The target is a CBS domain protein from Rhodospirillales.

Target sequence: MRVAEIMTRDVHFLSPDASVQQAARLMAELDVGALPVGEAADLRGILTDRDVLIRVVAQGRDPATTPVAAVMSSDVLTCTGEEPVEAVLLRMESRQVRRVPVLEEGRVVGMLGARAILAVAGKAAADDGGPGGRGPLR

Starting binder: MKKMKIKNKEDWEFLKTTAKIMEDNGGDLAEVFVYLEPEDRRRLAKDLGIDEEDLRKIEEIVEEREKR

Computed backbone of the complex, before any changes:
């Protein structure tokens, strides 16, 4: 299975100048735990829910006045759509990251998350389609 | 470990938002609860719909981590 087959293609970016409060609101609205920072052609970093907890909340910083650039991770693990998902998962585990931007020709075209990988790995167990398997009802 | 100072309603709401994002995206709530005083843990658990049995399990994980 290739990354392009399971990646999320609707990628939203944070401005480096956005507040952490704005970033967390967008994460909640989109139901994601990480957002890339910058633009599709200019990836500057990634901000995760864990970064927000550790670098903002636990430090007593004001999320309304703390810019994303001040607390984002700028050393971003990336991958391509052609890569096998298993190879990327090994790198994600090694780097202890749960979200990876997917690049094609220097542009971000998707996001690969641990949740999407786990959904694929568990799909056979969930395929029975019974009342307990009504995923979209919740 | 240094505990969070939650000074007002806005700080509390942001903590809840962060914890909810983490919970919904496969995060470990023990990473949140380790920063809270006991009364704040109970308050957050109530707000997130975490019952007392599950809170006790989270607190056991936190206690184990604090032994370091």
């Amino acid at each position: 299975m290739r990354v392009a087959e399971i990646m999320t293609r609707d990628v939203h970016f944070l401005s480096p100048d956005a507040s952490v409060q704005q970033a967390a609101r967008l994460m909640a609205e989109l139901d994601v735990g990480a957002l890339p920072v910058g633009e599709a052609a200019d990836l500057r970093g990634i901000l995760t829910d864990r970064d927000v907890l550790i670098r903002v909340v636990a430090q007593g910083r004001d999320p309304a006045t703390t810019p994303v650039a001040a607390v984002m991770s700028s050393d971003v693990l990336t991958c391509t759509g052609e890569e096998p998902v298993e190879a990327v998962l090994l790198r994600m585990e090694s780097r202890q990251v749960r979200r990876v931007p997917v690049l094609e020709e220097g542009r971000v075209v998707g996001m690969l998350g641990a949740r999407a990988i786990l959904a694929v790995a568990g799909k056979a167990a969930a395929d029975d389609g019974g009342p307990g398997g009504r995923g979209p009802l919740r | 470990m240094k505990k969070m100072k939650i000074k007002n309603k806005e700080d509390w709401e942001f903590l809840k938002t962060t914890a909810k994002i983490m919970e919904d995206n496969g995060g470990d709530l023990a990473e949140v609860f380790v920063y809270l005083e006991p009364e704040d843990r109970r308050r957050l658990a109530k707000d997130l719909g975490i019952d007392e049995e599950d809170l006790r399990k989270i607190e056991e994980i936190v206690e184990e981590r604090e032994k370091r």

All structures and binding changes described here are computational predictions, not experimental observations.

## Round 1: M22N

With M22N, the modelled interface deteriorates sharply. Met22, on the binder's first helix, lies against the target's Asp49 and Leu53. Asparagine is shorter and polar, so it probably cannot cover Leu53 the way methionine does. The mutant cannot be placed reliably on the target, and the starting design remains the template.

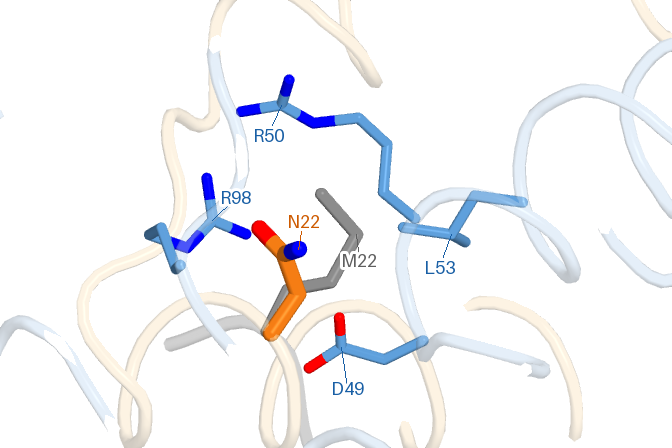
M22N beside target Asp49, Arg50, Leu53 and Arg98, with the old side chain in gray, the new one in orange and target residues in blue. In every panel, a dashed line is a polar contact in that particular model; the description keeps to bonds found in a majority of the models.

## Round 2: E23K

E23K is far superior by the score and becomes the template. Neither glutamate nor lysine at this first-helix position makes a lasting target contact, but nearby binder Asn25 gains a hydrogen bond to target Asp31 and a backbone hydrogen bond to target Arg98. The charge reversal may act indirectly, by changing how the end of the helix settles against the target.

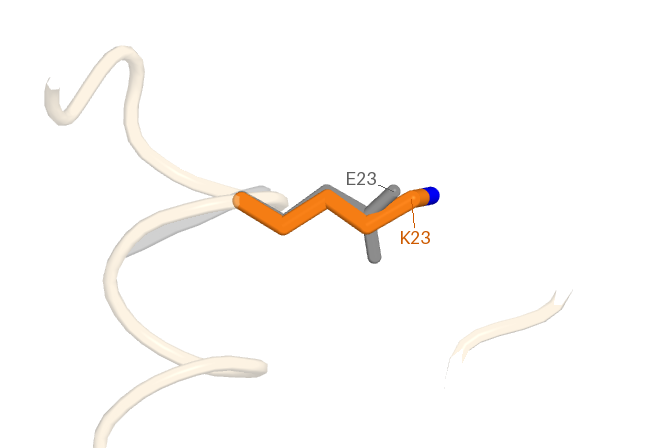
E23K, with no target residue near enough to draw.

## Round 3: M4Y

The M4Y mutant is predicted to bind much more weakly. Met4 reaches from a binder loop to the target's Val57 and Ala58, whereas the tyrosine version has no dependable binding mode. A rigid ring with a polar tip may fit this small hydrophobic patch poorly, and Met4 is kept.

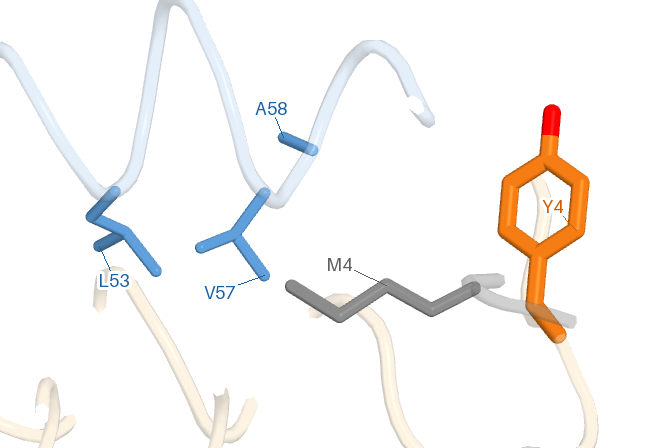
M4Y overlaid on the template's pose, near target Leu53, Val57 and Ala58.

## Round 4: F14Y and E31Q

Together, F14Y and E31Q are far inferior by the score, and neither is kept. Binder Phe14, on the first helix, sits among the target's Val20, Ala24, Val52, Val57 and Pro63. Binder Glu31, on the second helix, forms a salt bridge with target Arg50.

One mutation brings a hydroxyl to a nonpolar site and the other removes a paired charge. Either could explain why the mutant's placement is uncertain, and this round cannot separate them.

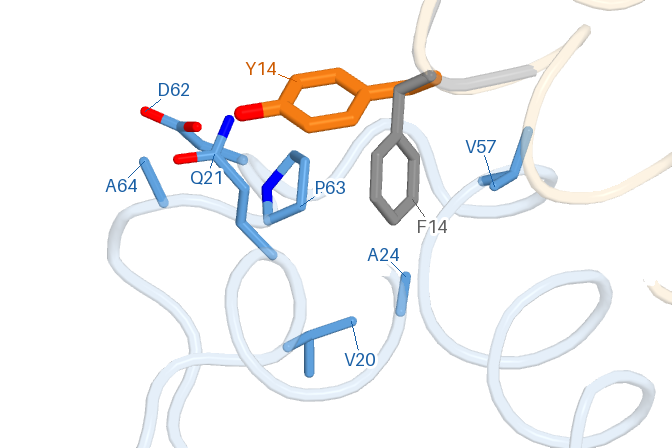
F14Y superposed on the template's pose, with target residues including Val20, Ala24, Val57 and Pro63.

## Round 5: F14L and K23T

Combining F14L with K23T makes the modelled interface deteriorate badly, so the template is unchanged. Leucine is still hydrophobic, but it lacks the broad ring that Phe14 fits between target Val20, Val57 and their neighbours. Threonine removes the lysine that helped in round 2 and is also less comfortable in a helix. No trustworthy complex emerges, and both mutations are suspects.

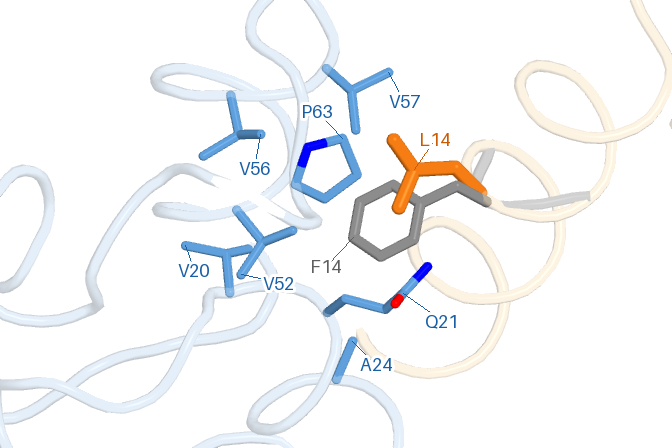
F14L laid over the template's pose, among target Val20, Ala24, Val52, Val57 and Pro63.

## Round 6: I21Y and D24Q

I21Y with D24Q is predicted to bind far more weakly and is discarded. On the binder's first helix, Ile21 nestles against target Ala24, Met27, Ala28 and Asp49, while Asp24 lies near the like charge of target Asp31.

Glutamine ought to ease that repulsion, but tyrosine may be too bulky for the space isoleucine occupies. That is only an inference, because the mutations come together and the mutant has no well-defined position on the target.

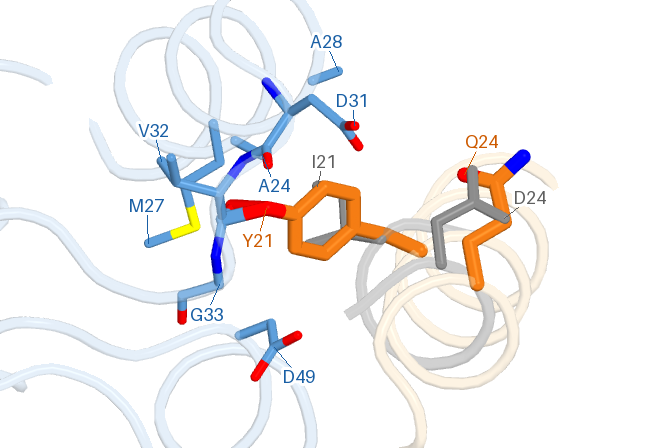
I21Y and D24Q, facing target residues including Ala24, Met27, Ala28, Asp31 and Asp49.

## Round 7: G27I

By the score, G27I is far inferior to the template. Gly27 lies in the loop between the binder's first two helices and only grazes target Arg98, so lost contact hardly explains why the mutant fails to dock convincingly. Glycine permits backbone angles that isoleucine resists, and the turn may depend on them. The glycine stays.

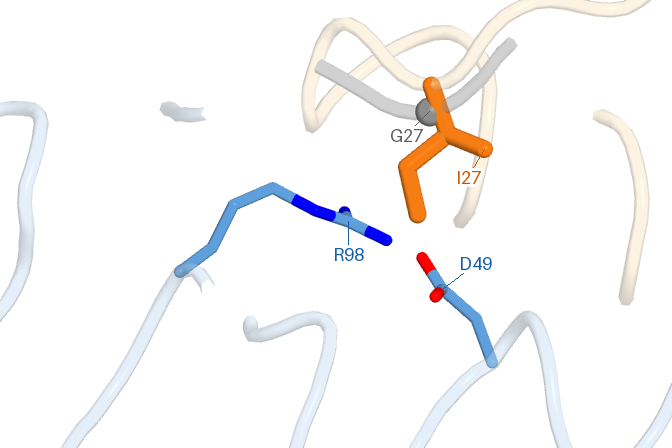
G27I overlaid on the template's pose, beside target Asp49 and Arg98.

## Round 8: M4L

M4L causes a large deterioration of the modelled interface and is dropped. Met4 rests on target Val57 and Ala58, and leucine would seem a reasonable partner for both, yet this mutant cannot be positioned with any certainty. Hydrophobicity alone is apparently not enough here. Side-chain shape may matter, though the contacts do not show how.

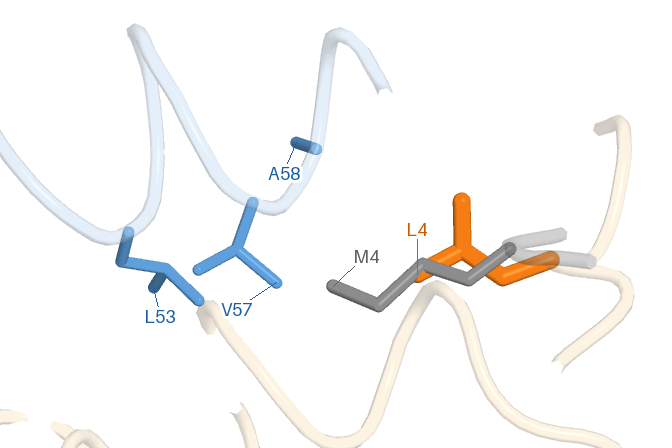
M4L superposed on the template's pose, next to target Leu53, Val57 and Ala58.

## Round 9: F14V

The binder carrying F14V is predicted to bind much more weakly, and Phe14 is retained. Valine probably cannot span the target's hydrophobic site from Val20 and Ala24 across to Val52, Val57 and Pro63, and it is a poorer helix former. No reliable complex is found. As a single mutation, it shows that replacing Phe14 can by itself cause a large loss.

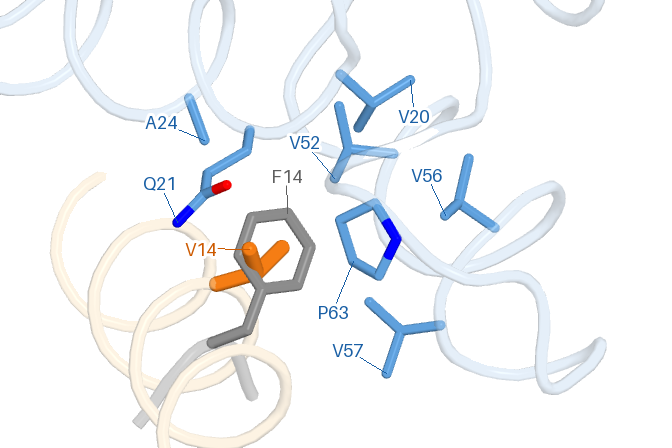
F14V among target residues including Val20, Ala24, Val52, Val57 and Pro63.

## Round 10: E31Q

On its own, E31Q is far inferior by the score. Binder Glu31 both leans on target Arg50 and pairs with its charge, while the glutamine mutant has no settled placement. The two side chains are almost the same size, which points to the salt bridge as the important feature. Glu31 stays, and its loss would have been enough to account for round 4.

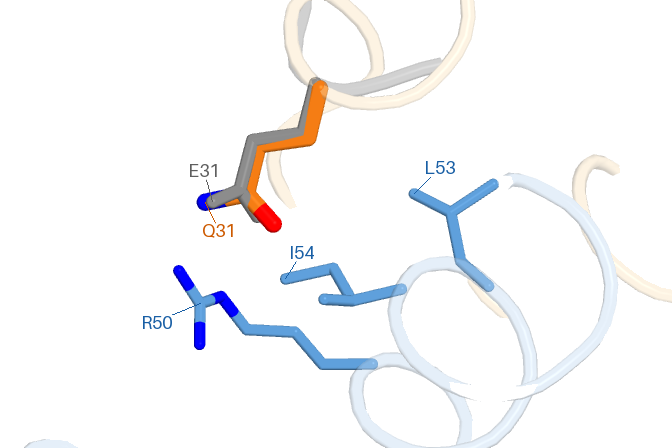
E31Q laid over the template's pose, with target Arg50, Leu53 and Ile54.

## Round 11: F14Y and G26S

The modelled interface deteriorates steeply with F14Y plus G26S, and both are rejected. Tyrosine again brings a hydroxyl to the nonpolar site that Phe14 fills, where burying it could be costly. Binder Gly26 only brushes target Arg98 and Arg138, but it may help shape the loop. The mutant's docking is uncertain, and F14Y has not been separated from its partner mutation either here or in round 4.

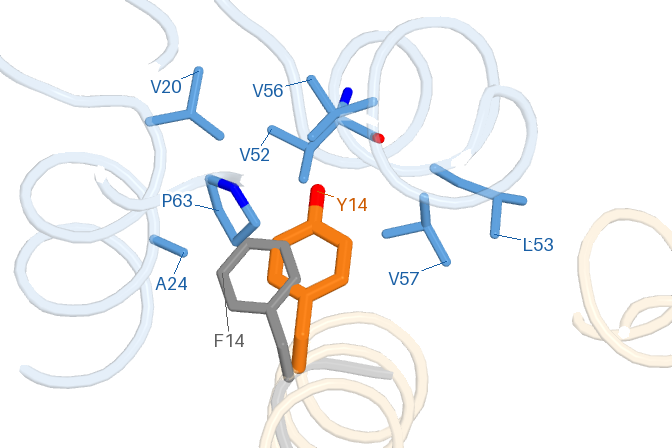
F14Y overlaid on the template's pose, among target Val20, Ala24, Val52, Leu53, Val57 and Pro63.

## Round 12: N25R and E31Y

N25R and E31Y give a design predicted to bind far more weakly, so the template holds. Binder Asn25, at the end of the first helix, touches target Val32 and Gly33. It hydrogen bonds to Asp31 and the Gly33 backbone, and also makes a backbone hydrogen bond to Arg98.

Arginine is probably too long to reproduce that close network, and tyrosine gives up the salt bridge to target Arg50. With no credible complex to inspect, and with the charge loss already costly in round 10, the effect of N25R itself is unknown.

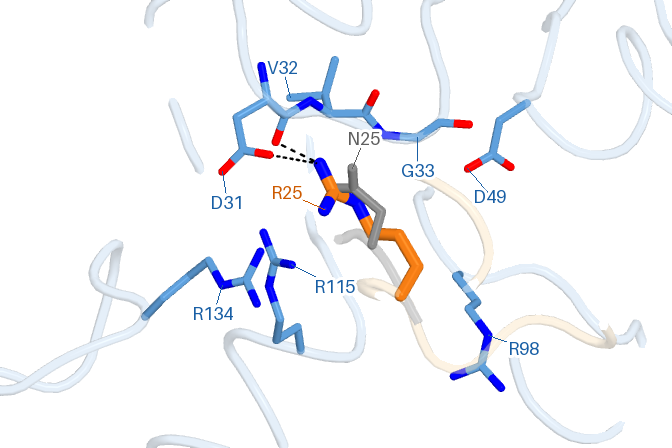
N25R near target residues including Asp31, Val32, Gly33, Arg98 and Arg115.

## Round 13: L29M

The modelled interface improves with L29M, which joins E23K in the template. Position 29 is on the binder's second helix, and neither side chain keeps a contact with the target. The more flexible methionine might adjust the binder's internal packing, but the contacts do not explain the gain.

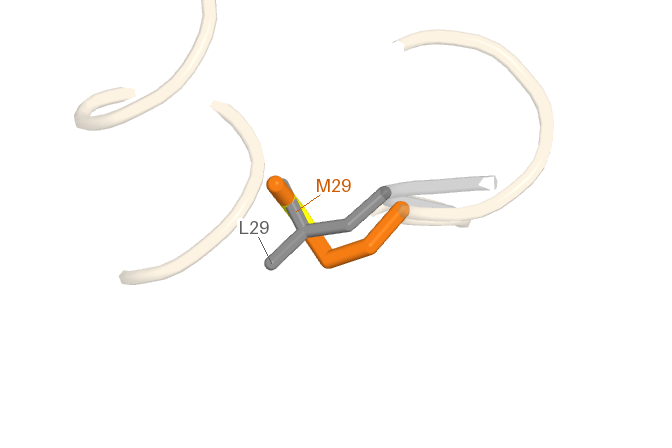
L29M, with no target residue close enough to show.

## Round 14: M4I and D40N

M4I together with D40N is predicted to bind more tightly, and both enter the template. Binder Ile4 covers target Val57 and Ala58, as methionine did. Position 40, on the binder's third helix, has no persistent target contact before or after.

Isoleucine is accepted in this background although leucine failed in an earlier one, which may reflect where each side chain branches. The gain could come from that fit, from removing the charge at position 40, or from both.

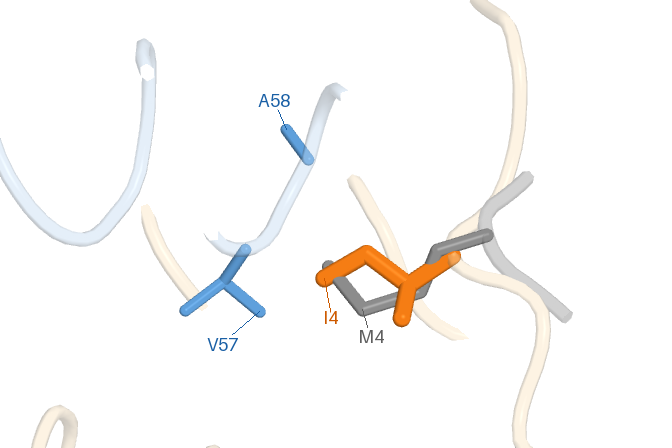
M4I against target Val57 and Ala58.

## Round 15: I4D

I4D is far inferior by the score, and Ile4 stays. The packing against target Val57 and Ala58 disappears, aspartate finds no steady partner, and the binder adopts a different pose. A carboxylate is expensive to bury against nonpolar side chains, which plausibly disfavors the original arrangement.

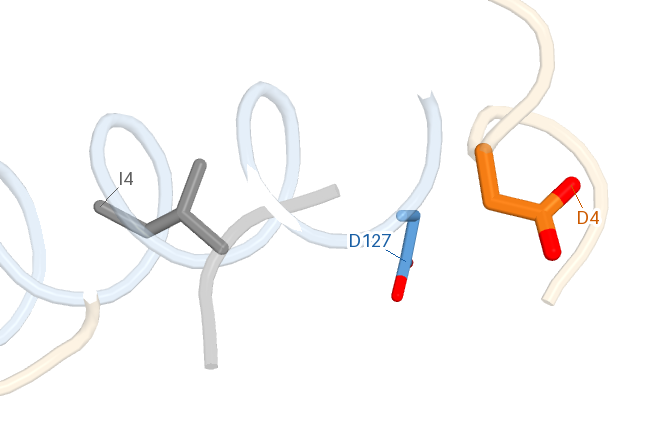
I4D with target Asp127, the template binder laid onto the mutant's pose.

## Round 16: F14A and N25S

Under F14A and N25S, the modelled interface deteriorates severely, and neither is carried forward. Alanine removes the whole ring from the target's hydrophobic site. Serine may be too short to keep the hydrogen bonds of binder Asn25, which in this template reach target Asp31, Arg115 and the Gly33 backbone. The mutant has no clear binding mode. Given round 9, losing the ring could be sufficient, so the cost of serine remains open.

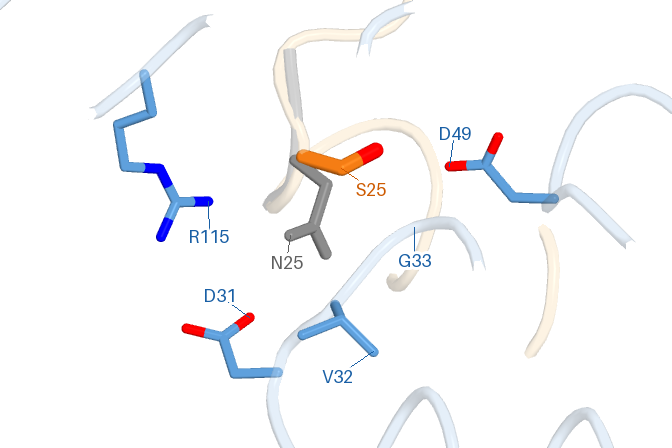
N25S superposed on the template's pose, near target Asp31, Val32, Gly33, Asp49 and Arg115.

## Round 17: F14V

Tried on the updated template, F14V is again predicted to bind much more weakly and is set aside. Phe14 still occupies the site around target Val20, Val52 and Val57, and the valine mutant still lacks a dependable placement. The mutations adopted since round 9 evidently do not compensate for the missing ring.

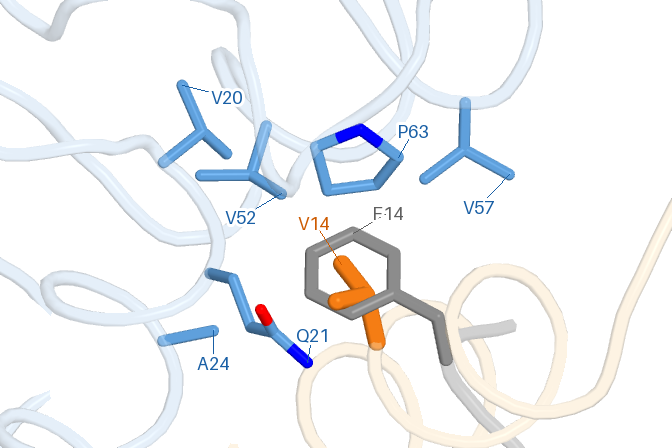
F14V with target Val20, Gln21, Ala24, Val52, Val57 and Pro63.

## Round 18: R41Q

R41Q is inferior by the score, though less drastically than the other rejected mutations. Neither arginine nor glutamine at this position on the binder's third helix holds a target contact, so the interface offers no direct explanation. An effect on the binder's own fold or net charge is possible. Arg41 is retained.

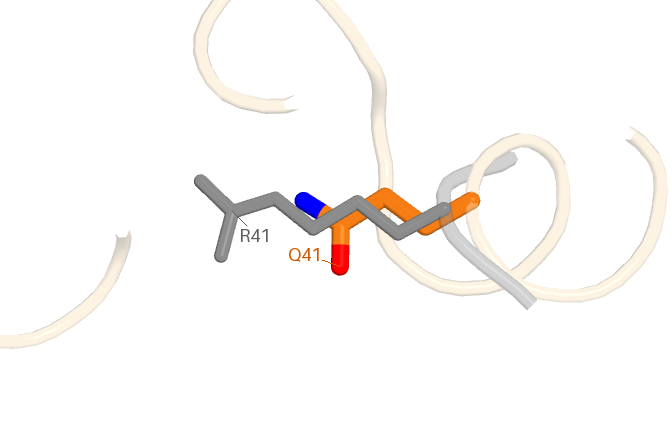
R41Q, with no target residue within drawing range.

## The resulting design

The best design is the template from round 14. It carries M4I, E23K, L29M and D40N, is far superior to the start by the score, and has a confidently predicted interface.

Final binder: MKKIKIKNKEDWEFLKTTAKIMKDNGGDMAEVFVYLEPENRRRLAKDLGIDEEDLRKIEEIVEEREKR

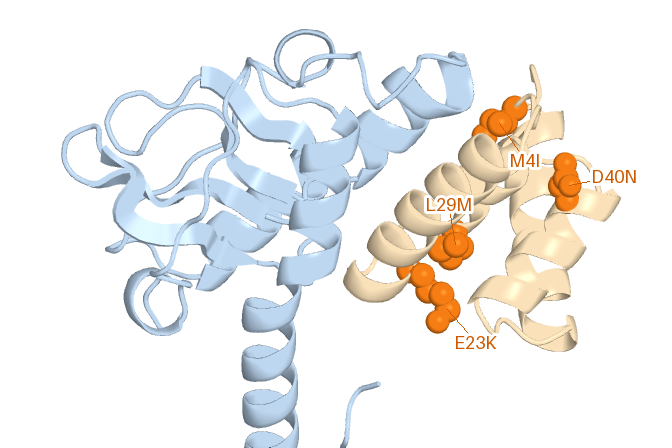
The whole final complex, with the target in pale blue, the binder in pale orange and the side chains changed by M4I, E23K, L29M and D40N as orange spheres.

## What this target wants

The predictions favor a hydrophobic face on the binder's first helix. Phe14 fills the site formed by target Val20, Ala24, Val52, Val57 and Pro63. Binder Leu15, Thr18, Ile21 and Met22 extend that surface over target Val57, Leu53, Met27 and Ala28. Beside it, the target's Val57 and Ala58 accept isoleucine or methionine at binder position 4, and binder Tyr35 covers target Leu53 and Ala58.

Among the polar contacts, the predictions favor a negative charge at binder position 31, opposite target Arg50. They also support keeping binder Asn25 for its hydrogen bonds to target Asp31, Gly33 and Arg115, although it is never mutated alone. Away from the target, Lys23, Met29 and Arg41 are each preferred over the alternative they are directly compared with, so positions without contacts deserve attention too.

The clearest things to avoid in the binder are valine at 14, asparagine at 22, glutamine at 31, isoleucine in place of the loop's Gly27, and tyrosine, leucine or aspartate at 4. The other replacements at 14, and those at 21, 24, 25 and 26, fare badly only as parts of pairs, so the evidence against each is weaker.